Edits to a minibinder against PhoB

The target is the phosphate regulon transcriptional regulatory protein PhoB from Katanobacteria.

Target sequence: MANGRTILIIEDEAPAIFSISKALELSGYHVLQAFSAQEGARLALENHPDLIITDLVMPASSGMDVLKDLRRDIWGKNAKVIVFTNLSGDEHKANANKYQVDKYLIKTDTSLKDLTECVSQLLSDNDAKQP

Starting binder sequence: GRVEELKELILEYREELKDLLREFRKFLERQDKDPKAERELDEFEREMDEIVEEALESGDEEELKKAINHLKNFYDYIQMLMEDIIRRRRR

Predicted starting complex, target first:
């Protein structure tokens, strides 16, 4: 296992989950993949990844449901989350922020390099579980 | 119209990605071969071809925009991979 850090990607489009996963693996992370909101919530609560990256737009349900389910869980209340989506607009960002997301990134404005740097910063800054 | 404009953009991204892959393969030839990197390039090229083929048959603007984002992300990853190998291998 590369760095011992695990990232969960929740994304329904295979080419997107493929390229995002490859970029994160290149950076040394272990990646869990979920192709639906329901699978994503289950994997998050079962595996307790160090960081969750989720799209908001998925068939059958939204990534907002992932956030809601996550924050109802005792572990999930403090789980680190990046929203990575093309769903832009202040109202969508405000709604996501009600669930304490750490970053809201727009796919068309964010390169994979930017995403991996954001991941690295969040895991470094929030690696402050004090002994 | 808009669909045809997006298809032209897809073809431009495909050509840029093909050029990047060609440059990267030349780079790998001059270094000690990296079979893992070469397999990843082959994998991405297959995914790229599939994305382009499906997109060019589409008449749906939203699907074309998704394809463009996927090609952009493929380009980003290949650049990251090349930069990583260059940093690890001093000339």
């Amino acid at each position: 296992m590369a760095n011992g850090r695990t990232i969960l990607i929740i994304e329904d489009e295979a080419p997107a989950i493929f390229s995002i996963s490859k970029a994160l693996e290149l950076s040394g992370y272990h990646v869990l993949q979920a192709f639906s909101a329901q699978e994503g919530a289950r994997l998050a609560l079962e595996n307790h990844p160090d960081l969750i990256i989720t799209d908001l737009v998925m068939p059958a349900s939204s990534g907002m449901d992932v956030l809601k389910d996550l924050r109802r869980d005792i572990w999930g209340k403090n789980a680190k989350v990046i929203v990575f989506t093309n769903l832009s607009g202040d109202e969508h960002k405000a709604n996501a922020n009600k669930y304490q997301v750490d970053k809201y990134l727009i796919k068309t404005d964010t390169s994979l390099k930017d995403l991996t740097e954001c991941v690295s910063q969040l895991l470094s800054d929030n690696d402050a579980k004090q002994p | 119209g808009r669909v045809e404009e997006l298809k032209e953009l897809i073809l431009e991204y495909r050509e840029e990605l093909k050029d990047l892959l060609r440059e990267f393969r030349k780079f790998l030839e001059r270094q000690d071969k990296d079979p893992k990197a070469e397999r990843e390039l082959d994998e991405f090229e297959r995914e790229m071809d599939e994305i382009v083929e499906e997109a060019l048959e589409s008449g749906d603007e939203e699907e074309l925009k998704k394809a463009i984002n996927h090609l952009k992300n493929f380009y980003d990853y290949i650049q990251m991979l090349m930069e990583d190998i260059i940093r690890r291998r001093r000339r």

All structures and binding effects described here are computed predictions, and none has been measured.

(1) The first mutant carries p.Lys72Phe in binder helix 3, and its predicted affinity decreases sharply relative to the starting design, which remains the parent sequence. Lys72 only grazes target Lys107, Thr108 and Thr110. With Phe72, the binder cannot be placed reliably on the target. A bulky ring may be a poor fit beside this polar patch, although such light original contacts hardly explain the size of the loss.

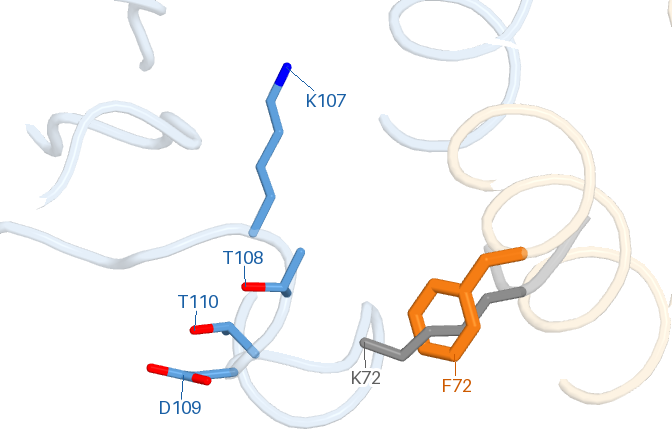
Binder edit p.Lys72Phe near target Lys107, Thr108, Asp109 and Thr110, with the old side chain in gray, the new one in orange and target residues in blue. Dashes in these pictures mark polar contacts in a single prediction; some don't hold up in repeat predictions, and the text doesn't count them.

(2) With p.Tyr77Leu, also in helix 3, the modelled interface deteriorates, and the edit is dropped. Tyr77 lies against target Lys22, Ala23 and Leu26; Leu77 touches Ser19, Lys22 and Ala23 but no longer reaches Leu26. Binder Phe44 also loses target Lys22, and binder Phe74 loses target Phe18. Leucine probably covers this helical surface less well than a flat aromatic ring.

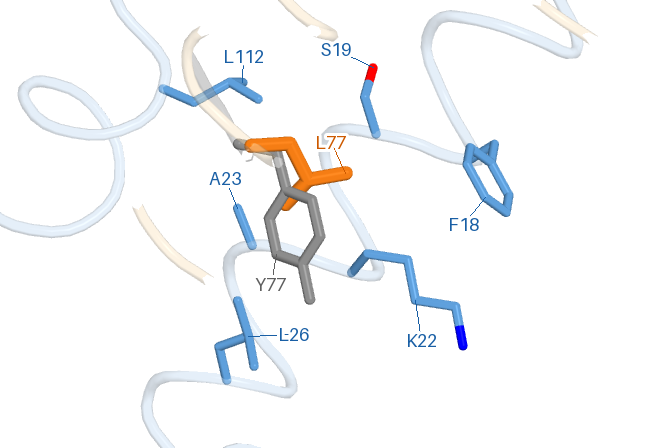
Edit p.Tyr77Leu with target Phe18, Ser19, Lys22, Ala23, Leu26 and Leu112.

(3) The helix 3 edit p.Asn73Leu raises computed binding, and this mutant becomes the parent sequence. Asn73 contacts only target Leu112, whereas Leu73 sits among target Ala16, Phe84 and Leu112. Replacing a polar amide with a hydrocarbon side chain plausibly suits these nonpolar neighbours. Elsewhere, binder Lys72 gains a hydrogen bond to the target Thr110 backbone, while binder Phe44 and Tyr77 lose target Lys22 and Leu26, respectively.

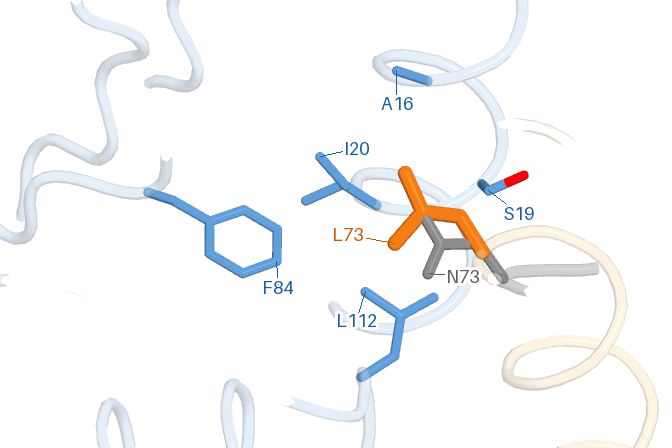
Edit p.Asn73Leu with target Ala16, Ser19, Ile20, Phe84 and Leu112.

(4) The p.Glu40Arg mutant, edited in helix 2, scores far below the parent sequence and is discarded. Glu40 forms a salt bridge with target Lys22, and Arg40 puts a positive charge beside that same lysine. Trading attraction for repulsion is the likely cause. The hydrogen bond from binder Lys72 to the target Thr110 backbone also disappears.

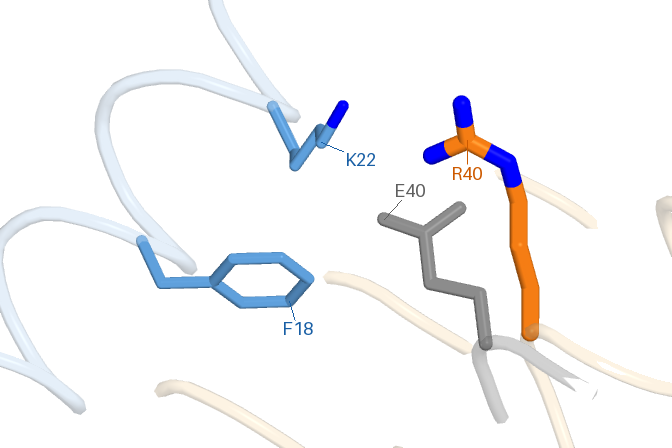
Edit p.Glu40Arg with target Phe18 and Lys22.

(5) Combining p.Lys72Gln and p.Asp84Phe in helix 3 leaves predicted affinity essentially unchanged, so neither edit is kept. Lys72 hydrogen-bonds to the backbone of target Lys107 and Thr110 and rests against Thr108, while Gln72 merely brushes Thr108. Binder residue 84 contacts target Leu26 as either aspartate or phenylalanine. The lysine's hydrogen bonds may be dispensable, unless the two edits offset each other.

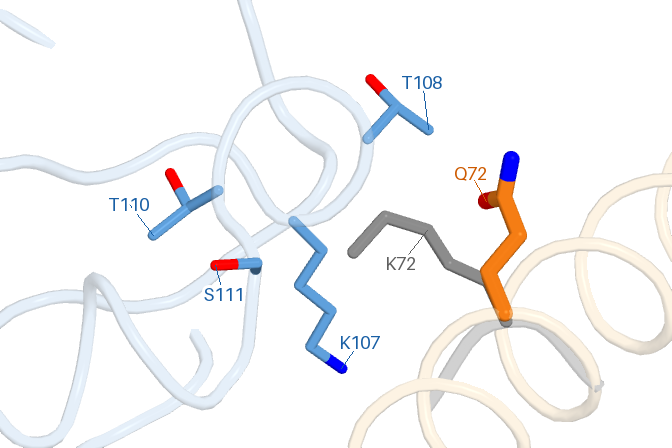
Edit p.Lys72Gln with target Lys107, Thr108, Thr110 and Ser111.

(6) When p.Asn69Leu and p.Tyr77Glu are made together in helix 3, computed binding goes down steeply, and the parent sequence stands. Asn69 lightly touches target Asn86 and Lys107, and Tyr77 covers target Lys22 and Ala23. The mutant has no dependable bound arrangement from which to read new contacts. Exchanging an interface ring for a carboxylate may be costly, but the effects of the two edits cannot be separated.

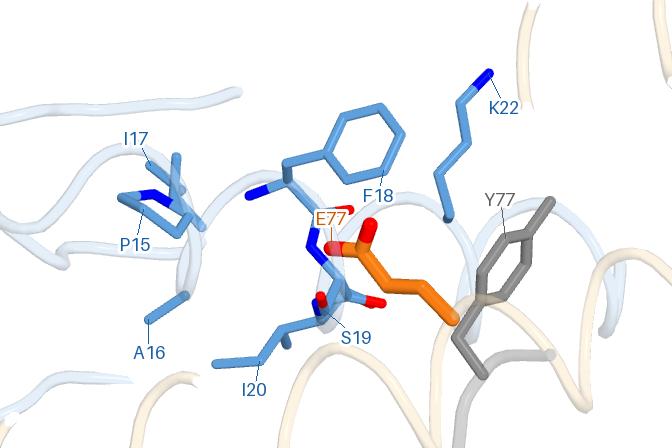
Edit p.Tyr77Glu, laid onto the parent sequence's pose, with target residues Pro15 through Ile20 and Lys22.

(7) The pair p.Phe44Val (helix 2) and p.Asn69Gln (helix 3) improves the modelled interface, and both edits enter the parent sequence. Val44 keeps the contact that Phe44 makes with target Phe18, and binder Glu43 now meets that ring too. Where Asn69 only skims target Asn86 and Lys107, Gln69 hydrogen-bonds to Asn86 and lies against Lys107. The longer amide may reach further, and the smaller valine may leave room around target Phe18, but neither edit can be credited alone.

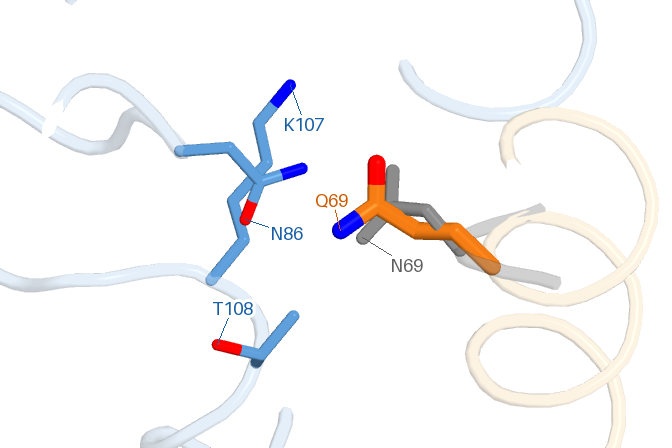
Edit p.Asn69Gln with target Asn86, Lys107 and Thr108.

(8) With p.Lys72Arg, the mutant scores about level with the parent sequence, which is retained. Lys72 has no persistent target contact in this parent, and Arg72 only grazes target Lys107 and Thr108. The site seems to accept either long, positive side chain. Binder Gln69 loses its hydrogen bond to target Asn86 without evident cost, suggesting that this bond matters little.

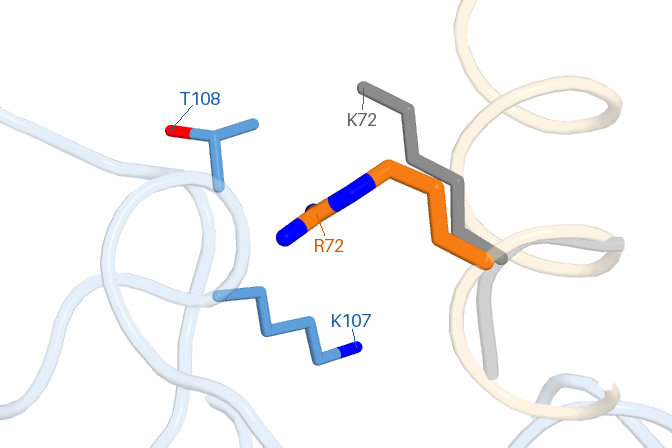
Edit p.Lys72Arg with target Lys107 and Thr108.

(9) Predicted affinity decreases with p.Leu81Val in helix 3, and the edit is not kept. Leu81 rests against target Leu26, which the shorter Val81 scarcely reaches. The weaker contact need not be the cause: valine branches close to the backbone and is generally less suited to a helix than leucine.

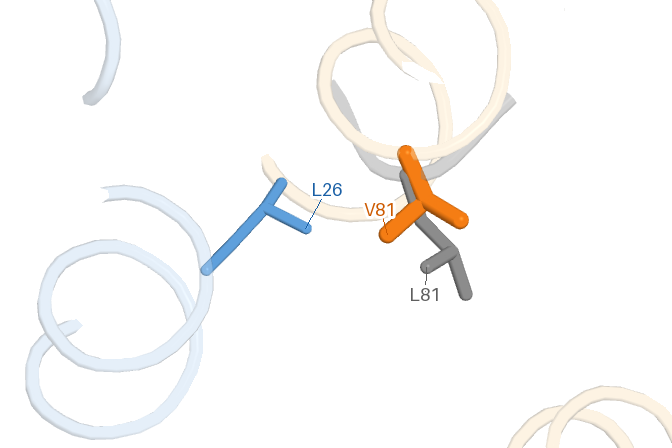
Edit p.Leu81Val with target Leu26.

(10) After p.Lys36Gln in helix 2, computed binding holds steady, and the parent sequence stays the same. Neither Lys36 nor Gln36 makes lasting contact with the target, which probably explains why removing this charge has so little effect.

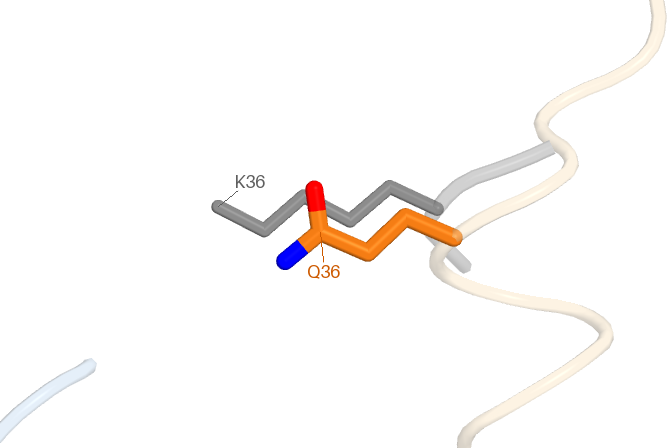
Edit p.Lys36Gln, with no target residue close enough to be drawn.

(11) The p.Leu81Ala mutant scores about the same as the parent sequence and is not adopted. Like valine, Ala81 gives up most of the leucine's contact with target Leu26, so that contact does not account for the valine result. Alanine and leucine both favor helices, which suggests that helix preference or local shape matters more here than size.

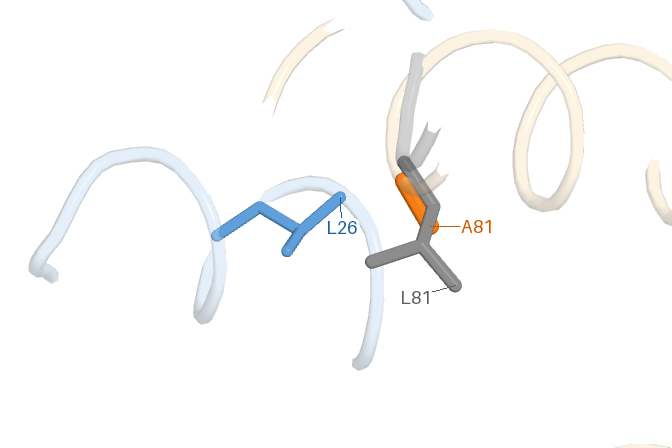
Edit p.Leu81Ala with target Leu26.

(12) On introducing p.Tyr77Arg, the modelled interface deteriorates severely, and the binder keeps its tyrosine. Tyr77 lies along target Lys22, whereas the Arg77 mutant yields no trustworthy complex. Repulsion from that lysine is possible. However, the mutant containing Glu77 also fares very poorly, so replacing the ring with a charge of either sign may be the broader problem.

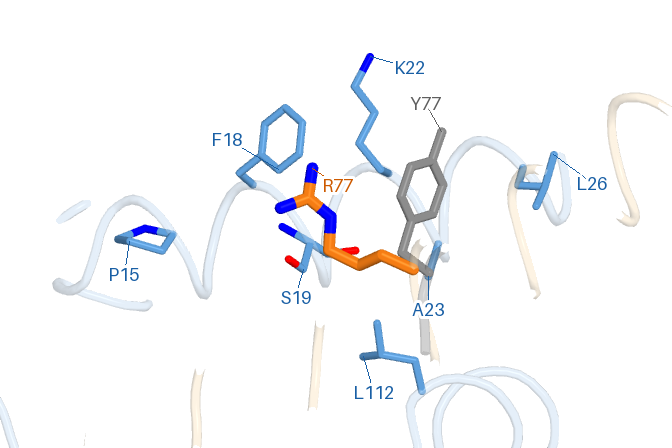
Edit p.Tyr77Arg, laid onto the parent sequence's pose, with target Pro15, Phe18, Ser19, Lys22, Ala23, Leu26 and Leu112.

(13) With p.Glu40Asp, predicted affinity increases, and the mutant becomes the parent sequence. Asp40 preserves the salt bridge that Glu40 makes with target Lys22 and also nestles against that lysine, although binder His70 loses contact with target Ala16. The shorter, less flexible side chain may hold the negative charge in a better position.

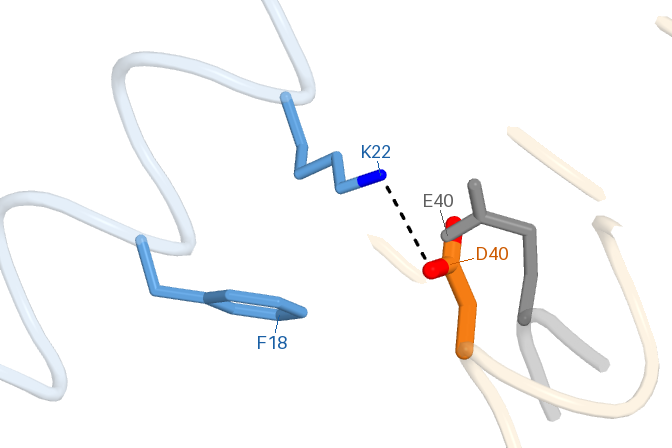
Edit p.Glu40Asp with target Phe18 and Lys22.

(14) Together, p.Lys72Arg and p.Tyr77Phe leave computed binding about where it is, and neither is carried forward. The hydrogen bond from binder residue 72 moves from the backbone of target Thr110 to that of Lys107. Phe77 retains the tyrosine's contacts with target Phe18 and Lys22 and exchanges Ala23 for Leu26, which binder Asp84 no longer touches. Since p.Lys72Arg alone is neutral in an earlier parent, the ring at position 77 probably matters more than its hydroxyl.

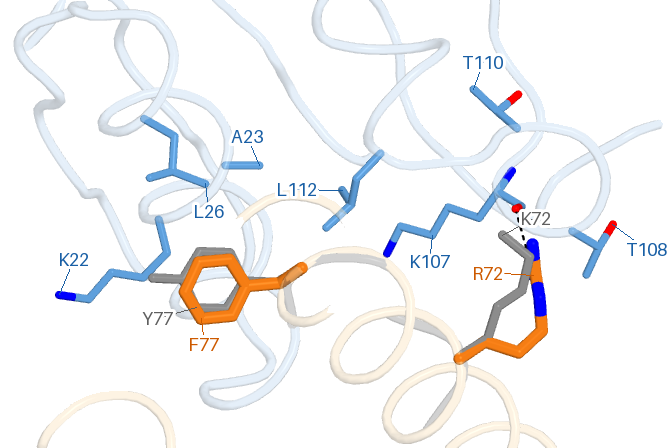
Edits p.Tyr77Phe and p.Lys72Arg with target Lys22, Ala23, Leu26, Lys107, Thr108, Thr110 and Leu112.

(15) The p.His70Leu mutant, edited in helix 3, scores below the parent sequence and is set aside. His70 contacts target Glu13 and Pro15, while Leu70 contacts Pro15 and Ala16. Binder Leu41 gains target Phe18, and binder Val44 and Met48 gain target Pro15. Against this, the binder loses the salt bridge from Asp40 to target Lys22, along with the contacts of Glu43 with target Phe18 and Phe74 with target Pro15. A polar residue beside target Glu13 may help position the binder in a way that extra nonpolar contact does not replace.

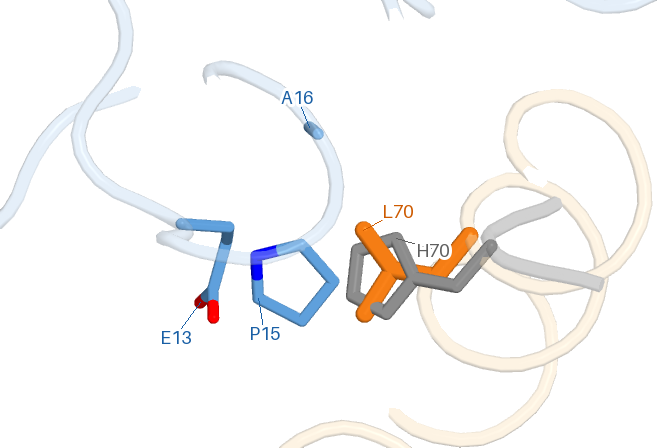
Edit p.His70Leu with target Glu13, Pro15 and Ala16.

(16) The helix 3 edits p.Asp76Ser and p.Tyr77Asn lower predicted affinity greatly, and both are dropped. Asp76 sits against target Ser111 and Leu112 and hydrogen-bonds to the Leu112 backbone, while Tyr77 spans target Phe18, Lys22 and Ala23. The mutant's placement is too uncertain to assign contacts. These smaller side chains probably give up both a backbone anchor and a broad packing surface, though the share due to each is unknown.

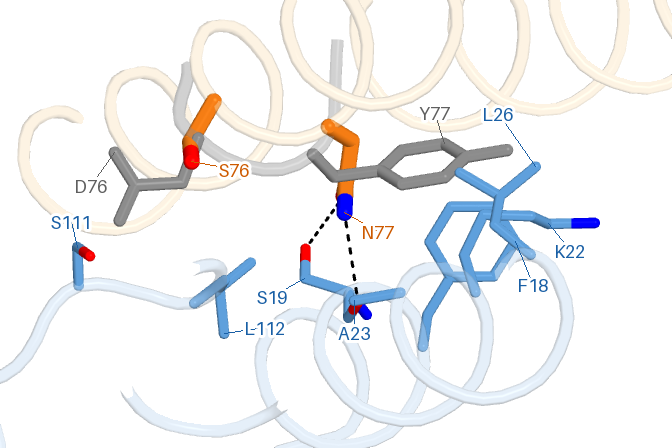
Edits p.Tyr77Asn and p.Asp76Ser with target Phe18, Ser19, Lys22, Ala23, Leu26, Ser111 and Leu112.

(17) With p.Leu73Ile and p.Tyr77Met, computed binding goes down, leaving the parent sequence in place. Ile73 keeps the leucine's contacts with target Ala16 and Leu112 and adds Ser19. Met77 keeps target Phe18 and Lys22, loses Ala23 and gains Ser19 and Leu112. Binder Val44 and Phe74 both lose target Phe18. The result fits a preference for a ring at position 77, but the altered branching at position 73 could also contribute.

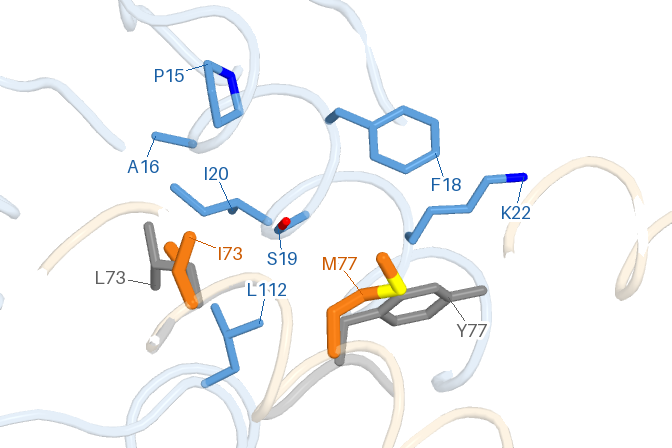
Edits p.Tyr77Met and p.Leu73Ile with target Pro15, Ala16, Phe18, Ser19, Ile20, Lys22 and Leu112.

(18) The edit p.Asp40Ser makes the modelled interface deteriorate and is not retained. Asp40 touches target Lys22 and forms a salt bridge with it, whereas the small, neutral Ser40 makes no consistent target contact. Binder His70 regains target Ala16 and binder Glu83 forms a salt bridge with target Lys113, but these apparently do not compensate. Together with the arginine result, this points to a need for negative charge at position 40.

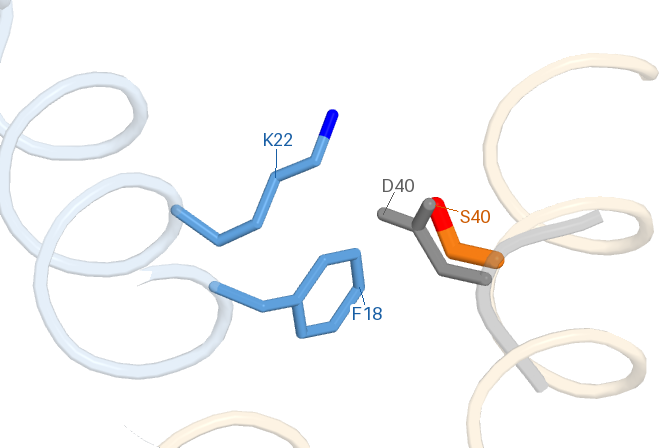
Edit p.Asp40Ser with target Phe18 and Lys22.

The best design overall is mutant 13, which carries p.Glu40Asp, p.Phe44Val, p.Asn69Gln and p.Asn73Leu. It scores far above the starting design, and its interface is predicted with confidence.

Final binder sequence: GRVEELKELILEYREELKDLLREFRKFLERQDKDPKAERDLDEVEREMDEIVEEALESGDEEELKKAIQHLKLFYDYIQMLMEDIIRRRRR

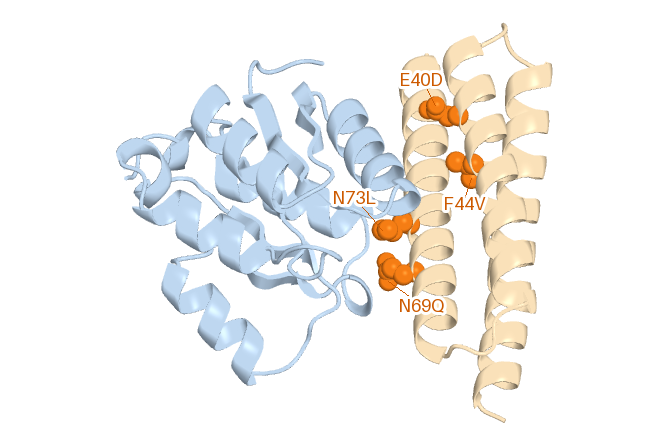
The whole final complex, with the target in pale blue, the binder in pale orange and side chains that differ from the start as orange spheres.

Against this target, the predictions favor a nonpolar centre with well-placed polar groups around it. Binder position 73 does well with leucine against target Ala16 and Leu112. Position 77 calls for an aromatic ring, tyrosine or apparently phenylalanine, over target Phe18 and Lys22. Position 40 needs an acid facing target Lys22, preferably aspartate, and position 70 prefers histidine to leucine beside target Glu13 and Pro15. Val44 and Gln69 are favored as a pair. Binder Asp76 bonds to the target Leu112 backbone, but is never edited alone. Binder Lys66 pairs with target Glu13, and binder Ile51, Phe74 and Met80 add nonpolar contacts, all untested by edits.

Binder positions 36, 72 and 81 are more forgiving: 36 accepts glutamine, 72 accepts long polar side chains, and 81 accepts alanine. The predictions argue against a positive or small neutral residue at 40, a non-aromatic residue at 77 (especially a charged or small polar one), phenylalanine at 72 and valine at 81.